# Editing a minibinder against a Streptomyces methyltransferase domain protein

The starting design is a 71-residue minibinder with three helices. Its target is a Streptomyces protein containing a methylated-DNA-[protein]-cysteine S-methyltransferase DNA binding domain. All structures and outcomes here come from computation, and none has been measured.

Target sequence: MSEELPAYAERVLDAAERIPPGRVMTYGDVAEWLDEGGPRQVGRVMALYGGAVPWWRVVRSDGRPLPGSERRALEHYRTESTPLRETATGEQRLDMRRARWDGRDGGSGPGGRDEAHI

Starting design: HYTLRTVLEAAPDLTPEEFLEHLGSRLSEARELFKEEAGGGEDWKRDFRELERDFQKLFQAFLAFKRELNQ

The binder's opening loop and first helix lie against the target's N-terminal region and its Ala52. The second helix runs past target Tyr27, Ala47, Arg60 and Leu66, while the third meets target Arg40, Arg44 and Leu48.

## Step 1: Glu9 to Ala, Arg26 to His, Glu29 to Tyr

After Glu9 to Ala, Arg26 to His and Glu29 to Tyr, the predicted interface is less stable. In the binder's second helix, His26 trades target Gly50 for Trp55 and Leu66. Tyr29 loses a hydrogen bond to target Tyr27 and gains one to the target's Arg64 backbone. Position 9 makes no lasting contact either way. No edit can be blamed individually, and none is kept.

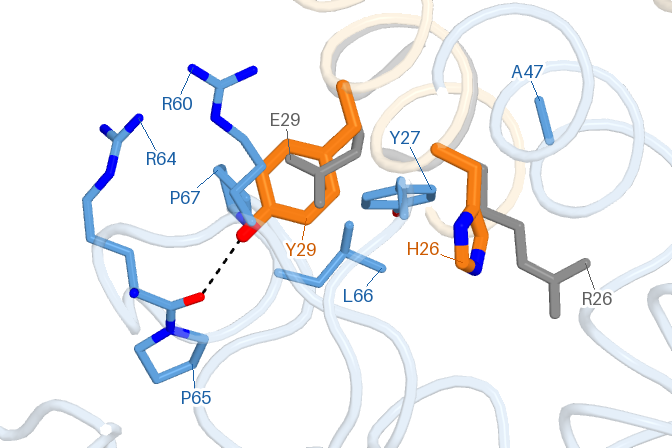
Glu29 to Tyr and Arg26 to His (old side chains gray, new orange) beside target Tyr27, Ala47 and Leu66 (blue). These views use one predicted model apiece and draw its polar contacts as dashes; the description keeps to bonds found in a majority of the models.

## Step 2: Glu29 to Gln

With Glu29 to Gln, the modelled complex seems about as tightly bound. The amide keeps the hydrogen bond to target Tyr27 and still rests against target Arg60 and Leu66, suggesting that the charge is dispensable. Glu29 stays.

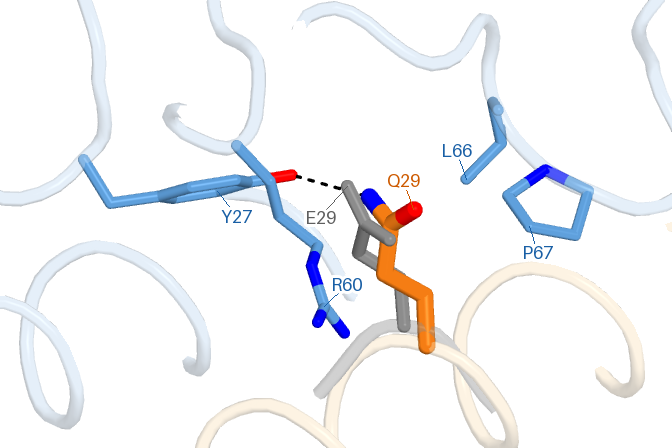
Glu29 to Gln beside target Tyr27, Arg60 and Leu66.

## Step 3: Glu37 to Gln

Changing the binder's Glu37 to Gln leaves predicted affinity essentially unaltered. This second-helix residue gives up its salt bridge and hydrogen bond with target Arg40 and touches target Pro39 instead. Competition from water may make that pairing worth little. Glu37 stays.

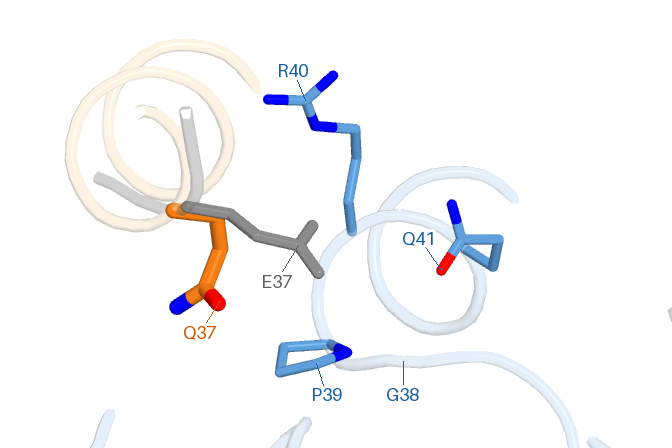
Glu37 to Gln near target Pro39 and Arg40.

## Step 4: Leu23 to Gln

With Leu23 to Gln, the binder is predicted to bind far more strongly than the best design so far. From the second helix, leucine only grazes target Ala47, whereas glutamine hydrogen-bonds to the backbone of target Leu48. An amide probably suits this spot because it can satisfy exposed backbone groups. Binder Phe34 and Leu51 also gain contacts. The edit is carried forward.

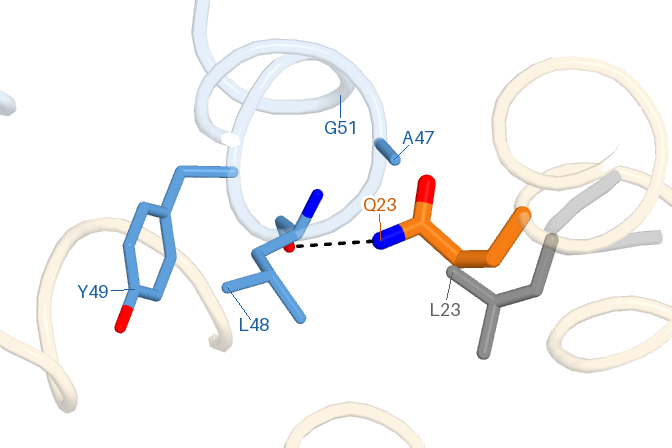
Leu23 to Gln beside target Ala47 and Leu48.

## Step 5: Arg5 to Tyr

After Arg5 to Tyr, the computed interface is much less stable. The first-helix arginine has no persistent contact, and tyrosine merely brushes target Ser2, so the contacts do not explain the drop. Arg5 stays.

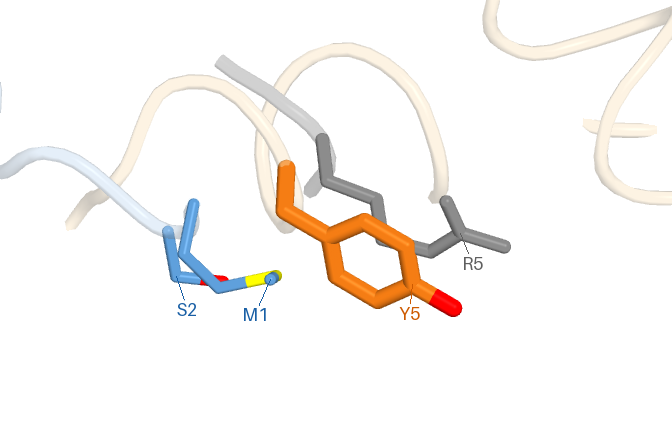
Arg5 to Tyr near target Met1 and Ser2.

## Step 6: Tyr2 to Arg, Gln23 to Lys, Gln60 to Lys

With Tyr2 to Arg, Gln23 to Lys and Gln60 to Lys, the modelled complex seems far more loosely bound. In the opening loop, Arg2 gains salt bridges to target Glu10, Asp14 and Glu17. Lys23 hydrogen-bonds to the target backbone at Ala47 and Leu48, and position 60 remains off the interface. Partly burying a charge at 23 could be costly, though this step cannot isolate that. All three are dropped.

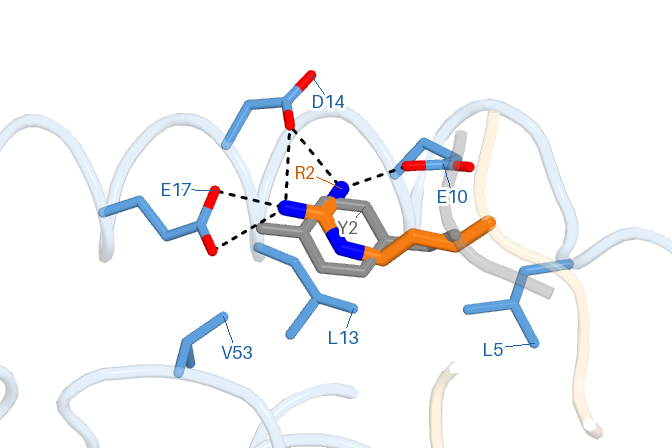
Tyr2 to Arg beside target Glu10, Asp14 and Glu17.

## Step 7: Ala30 to Tyr

Changing Ala30 to Tyr sharply decreases predicted affinity. The second-helix alanine sits lightly against target Gly43 and Ala47. Tyrosine presses on target Arg40, Gly43 and Arg44, while binder Gln23 and Phe34 lose their hydrogen bonds to the target. The ring probably wedges apart closely fitting helices. Ala30 stays.

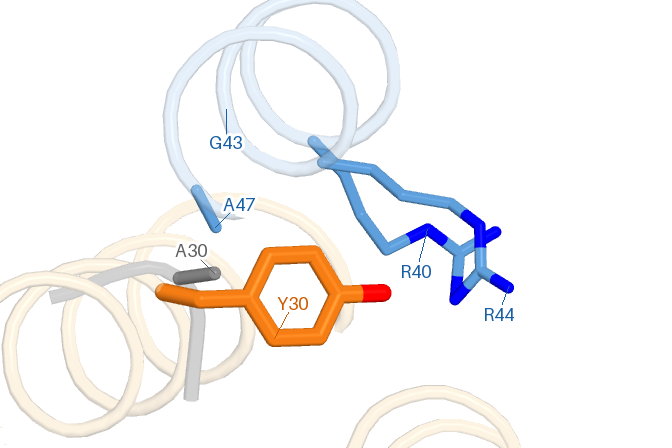
Ala30 to Tyr beside target Arg40, Gly43 and Arg44.

## Step 8: Arg26 to Thr

The Arg26 to Thr variant is expected to bind far more weakly than the best design so far. Arginine hydrogen-bonds to the target's Met46 backbone and lies across target Met46, Ala47, Gly50, Trp55 and Leu66. Threonine reaches only target Ala47, through packing and a backbone hydrogen bond. Lost contact may matter, as may the poor fit of a beta-branched residue in a helix. The edit is dropped.

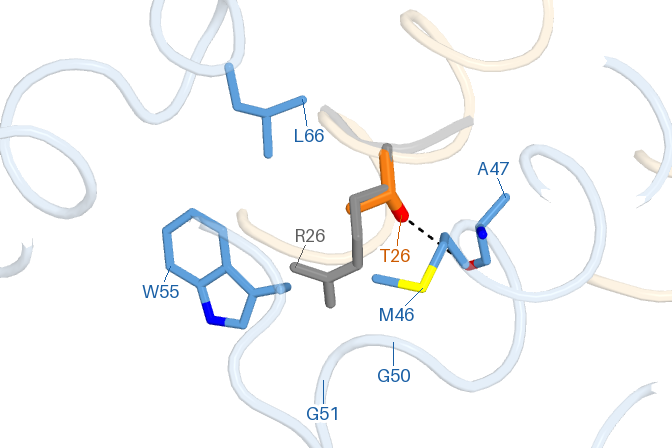
Arg26 to Thr near target Met46, Ala47 and Trp55.

## Step 9: Ser25 to Ala

After Ser25 to Ala, the predicted interface is more stable. Alanine keeps the packing against the target loop at Leu66 and Gly68 but gives up hydrogen bonds to target Gly68 and Ser69. Those bonds may barely repay the cost of shedding water, and alanine probably steadies the second helix. The edit is carried forward.

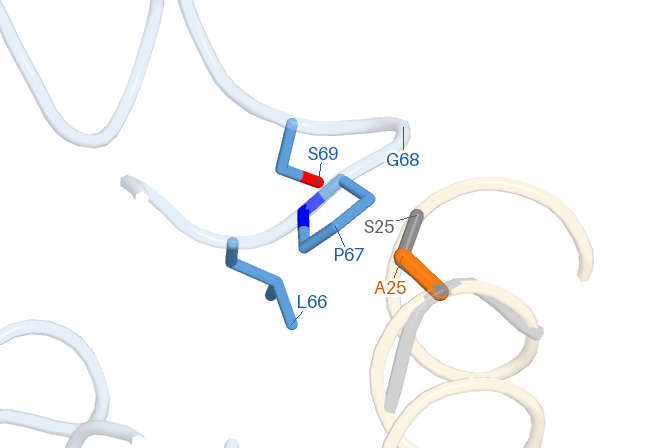
Ser25 to Ala beside target Leu66, Gly68 and Ser69.

## Step 10: Thr3 to Ile

With Thr3 to Ile, the modelled complex seems more loosely bound. Threonine nestles against target Glu3 and Glu4, while isoleucine hardly reaches target Glu3 and Leu5. A small polar residue may better suit this acidic stretch. Thr3 stays.

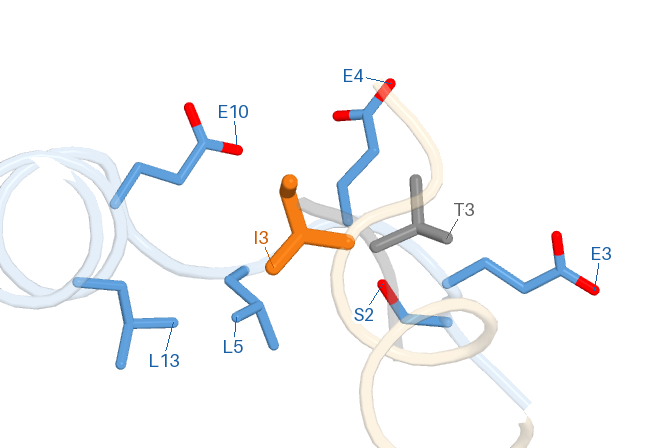
Thr3 to Ile near target Glu3, Glu4 and Leu5.

## Step 11: Tyr2 to Arg, Pro12 to Arg, Arg26 to Asn

Together, Tyr2 to Arg, Pro12 to Arg and Arg26 to Asn increase predicted affinity. Arg2 replaces tyrosine's hydrogen bond to target Glu17 with salt bridges to target Glu10, Asp14 and Glu17, while still lying against target Leu5 and Leu13. Loop position 12 remains without steady contact. Asn26 touches only target Met46, and binder Gln23 exchanges its bond to the target backbone at Leu48 for bonds at Met46 and Gly51.

Charge pairing plausibly helps, but the same bridges form in step 6, so the credit belongs to the combination. All three are carried forward.

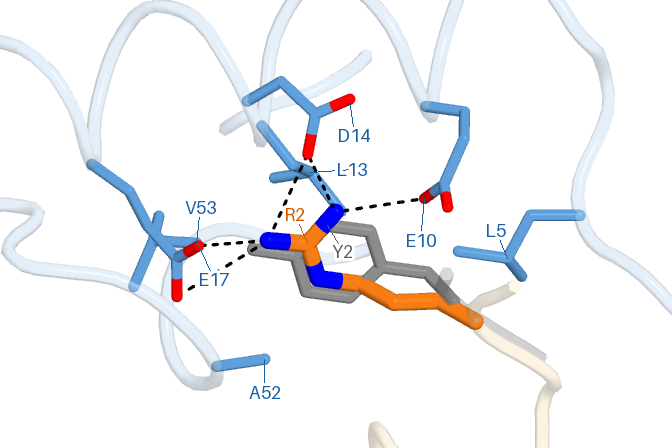
Tyr2 to Arg among target Leu5, Glu10, Asp14 and Glu17.

## Step 12: Arg2 to Met, Asp54 to Asn, Leu58 to Tyr

With Arg2 to Met, Asp54 to Asn and Leu58 to Tyr, the binder is predicted to bind more weakly than the best design so far. Met2 retains the packing and backbone bonds but loses the salt bridges. In the third helix, Asn54 loses the bridge to target Arg44, and Tyr58 reaches target Tyr49 as well as Leu48. Lost charge pairing is a likely cause, though the edits are not separated. None is kept.

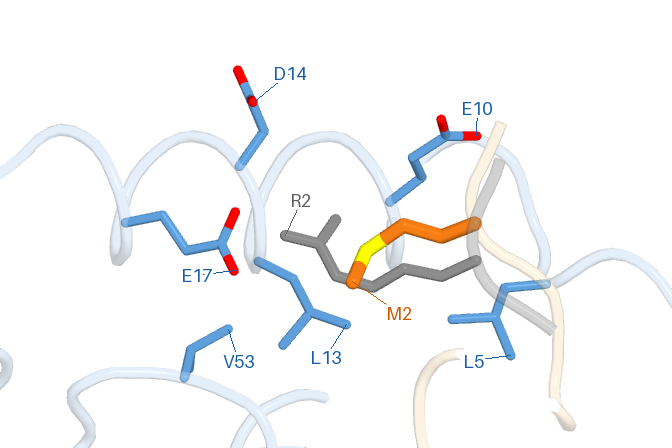
Arg2 to Met beside target Glu10, Asp14 and Glu17.

## Step 13: Leu4 to Ala

After Leu4 to Ala, the computed interface is less stable. The backbone hydrogen bond to target Glu3 survives, but binder Arg2 loses its backbone bond to target Leu5, and binder Thr3 leaves target Ser2. Leucine may hold the opening loop in place from the first helix. Leu4 stays.

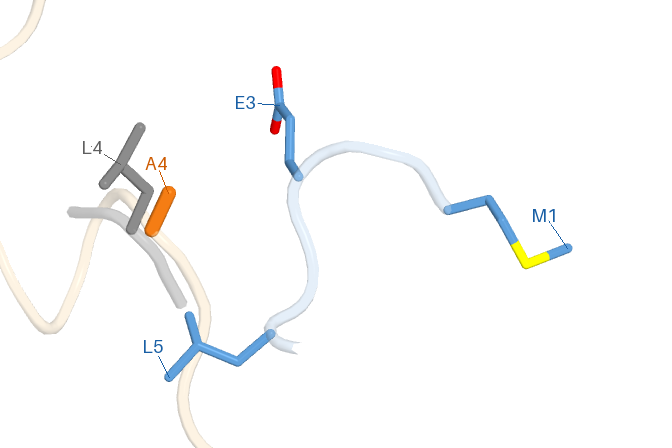
Leu4 to Ala near target Met1, Glu3 and Leu5.

## Step 14: Glu68 to Gln

With Glu68 to Gln, the modelled complex seems about as tightly bound. Near the end of the third helix, glutamate skims target Met1 and glutamine makes no lasting contact, so the position appears peripheral. Glu68 stays.

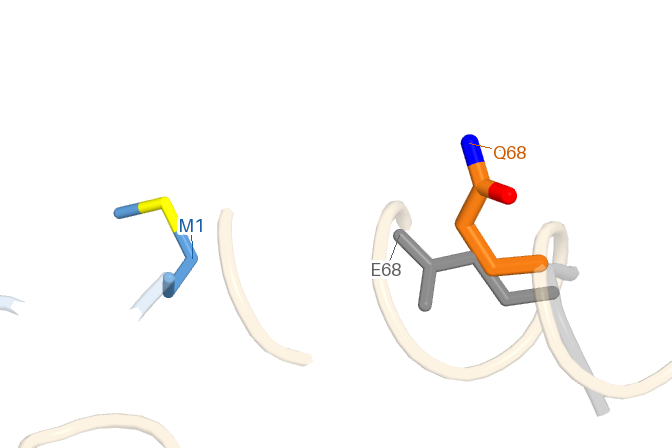
Glu68 to Gln with target Met1.

## Step 15: Leu51 to Phe

Changing Leu51 to Phe greatly decreases predicted affinity. The third-helix leucine fits against target Arg44, Ala47 and Leu48. Phenylalanine loses target Ala47, and binder Val7 and His22 lose contacts farther away, although others form. The rigid ring may shift how the binder sits. Leu51 stays.

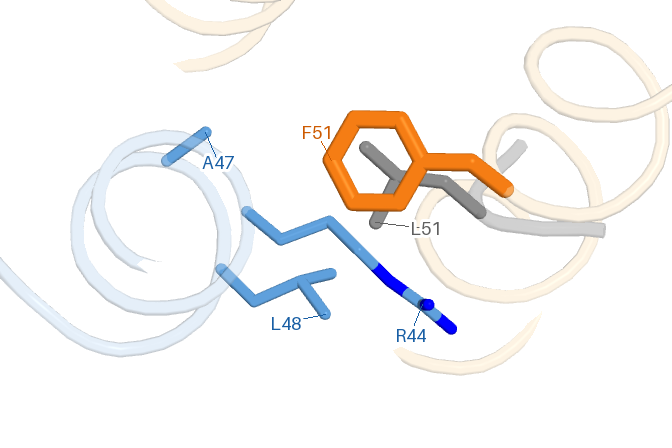
Leu51 to Phe beside target Arg44, Ala47 and Leu48.

## Step 16: Glu32 to Asn, Leu51 to Met, Phe55 to Trp

The variant with Glu32 to Asn, Leu51 to Met and Phe55 to Trp is expected to bind far more weakly than the best design so far. Position 32 scarcely meets target Arg60 either way, and Met51 loses target Leu48. Trp55 turns glancing contact into packing against target Ala47 and Leu48, adding a hydrogen bond to the former's backbone. However, binder Gln23, Leu27 and Ala30 each lose a contact with that target helix. Crowding is plausible, but no single edit is isolated. All three are dropped.

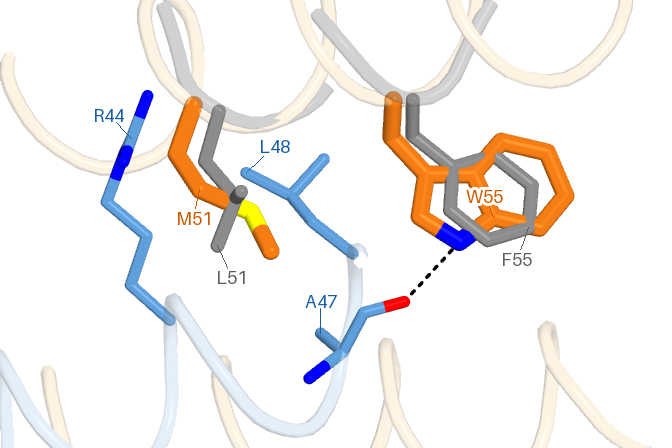
Leu51 to Met and Phe55 to Trp beside target Arg44, Ala47 and Leu48.

## The final design

The best design overall comes from step 11 and carries Tyr2 to Arg, Pro12 to Arg, Leu23 to Gln, Ser25 to Ala and Arg26 to Asn. It is predicted to bind far better than the start, with a confidently modelled interface.

Final sequence: HRTLRTVLEAARDLTPEEFLEHQGANLSEARELFKEEAGGGEDWKRDFRELERDFQKLFQAFLAFKRELNQ

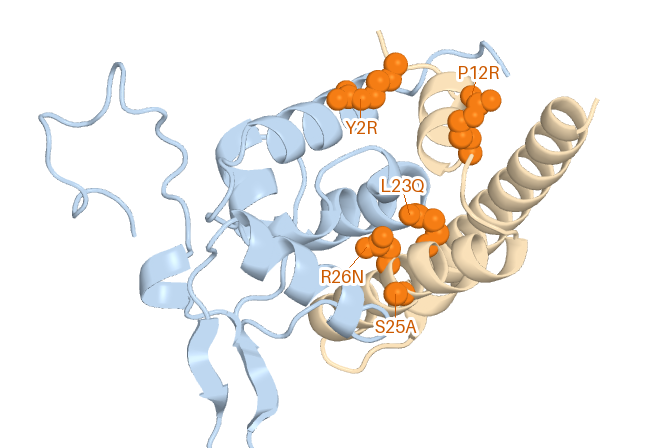
The final complex, with the target pale blue, the binder pale orange and side chains that differ from the start as orange spheres.

## What this target wants

Along the target helix from Gly43 to Gly51, the predictions favor a neutral amide at binder position 23 to bond with the backbone, a small residue at 30 and leucine at 51. They favor alanine over serine at 25, facing the target loop around Gly68, and threonine and leucine at binder positions 3 and 4.

Combined edits give more tentative support to Arg2 against the target's acidic Glu10, Asp14 and Glu17, to Asn26 beside target Met46, and to Asp54 against target Arg44. The charges at binder positions 29, 37 and 68 each appear optional.

The predictions disfavor aromatic rings at 30 and 51, tyrosine at 5, threonine at 26 and possibly lysine at 23. Extra contacts from a larger side chain seem a poor trade when they disturb the fit of its neighbors.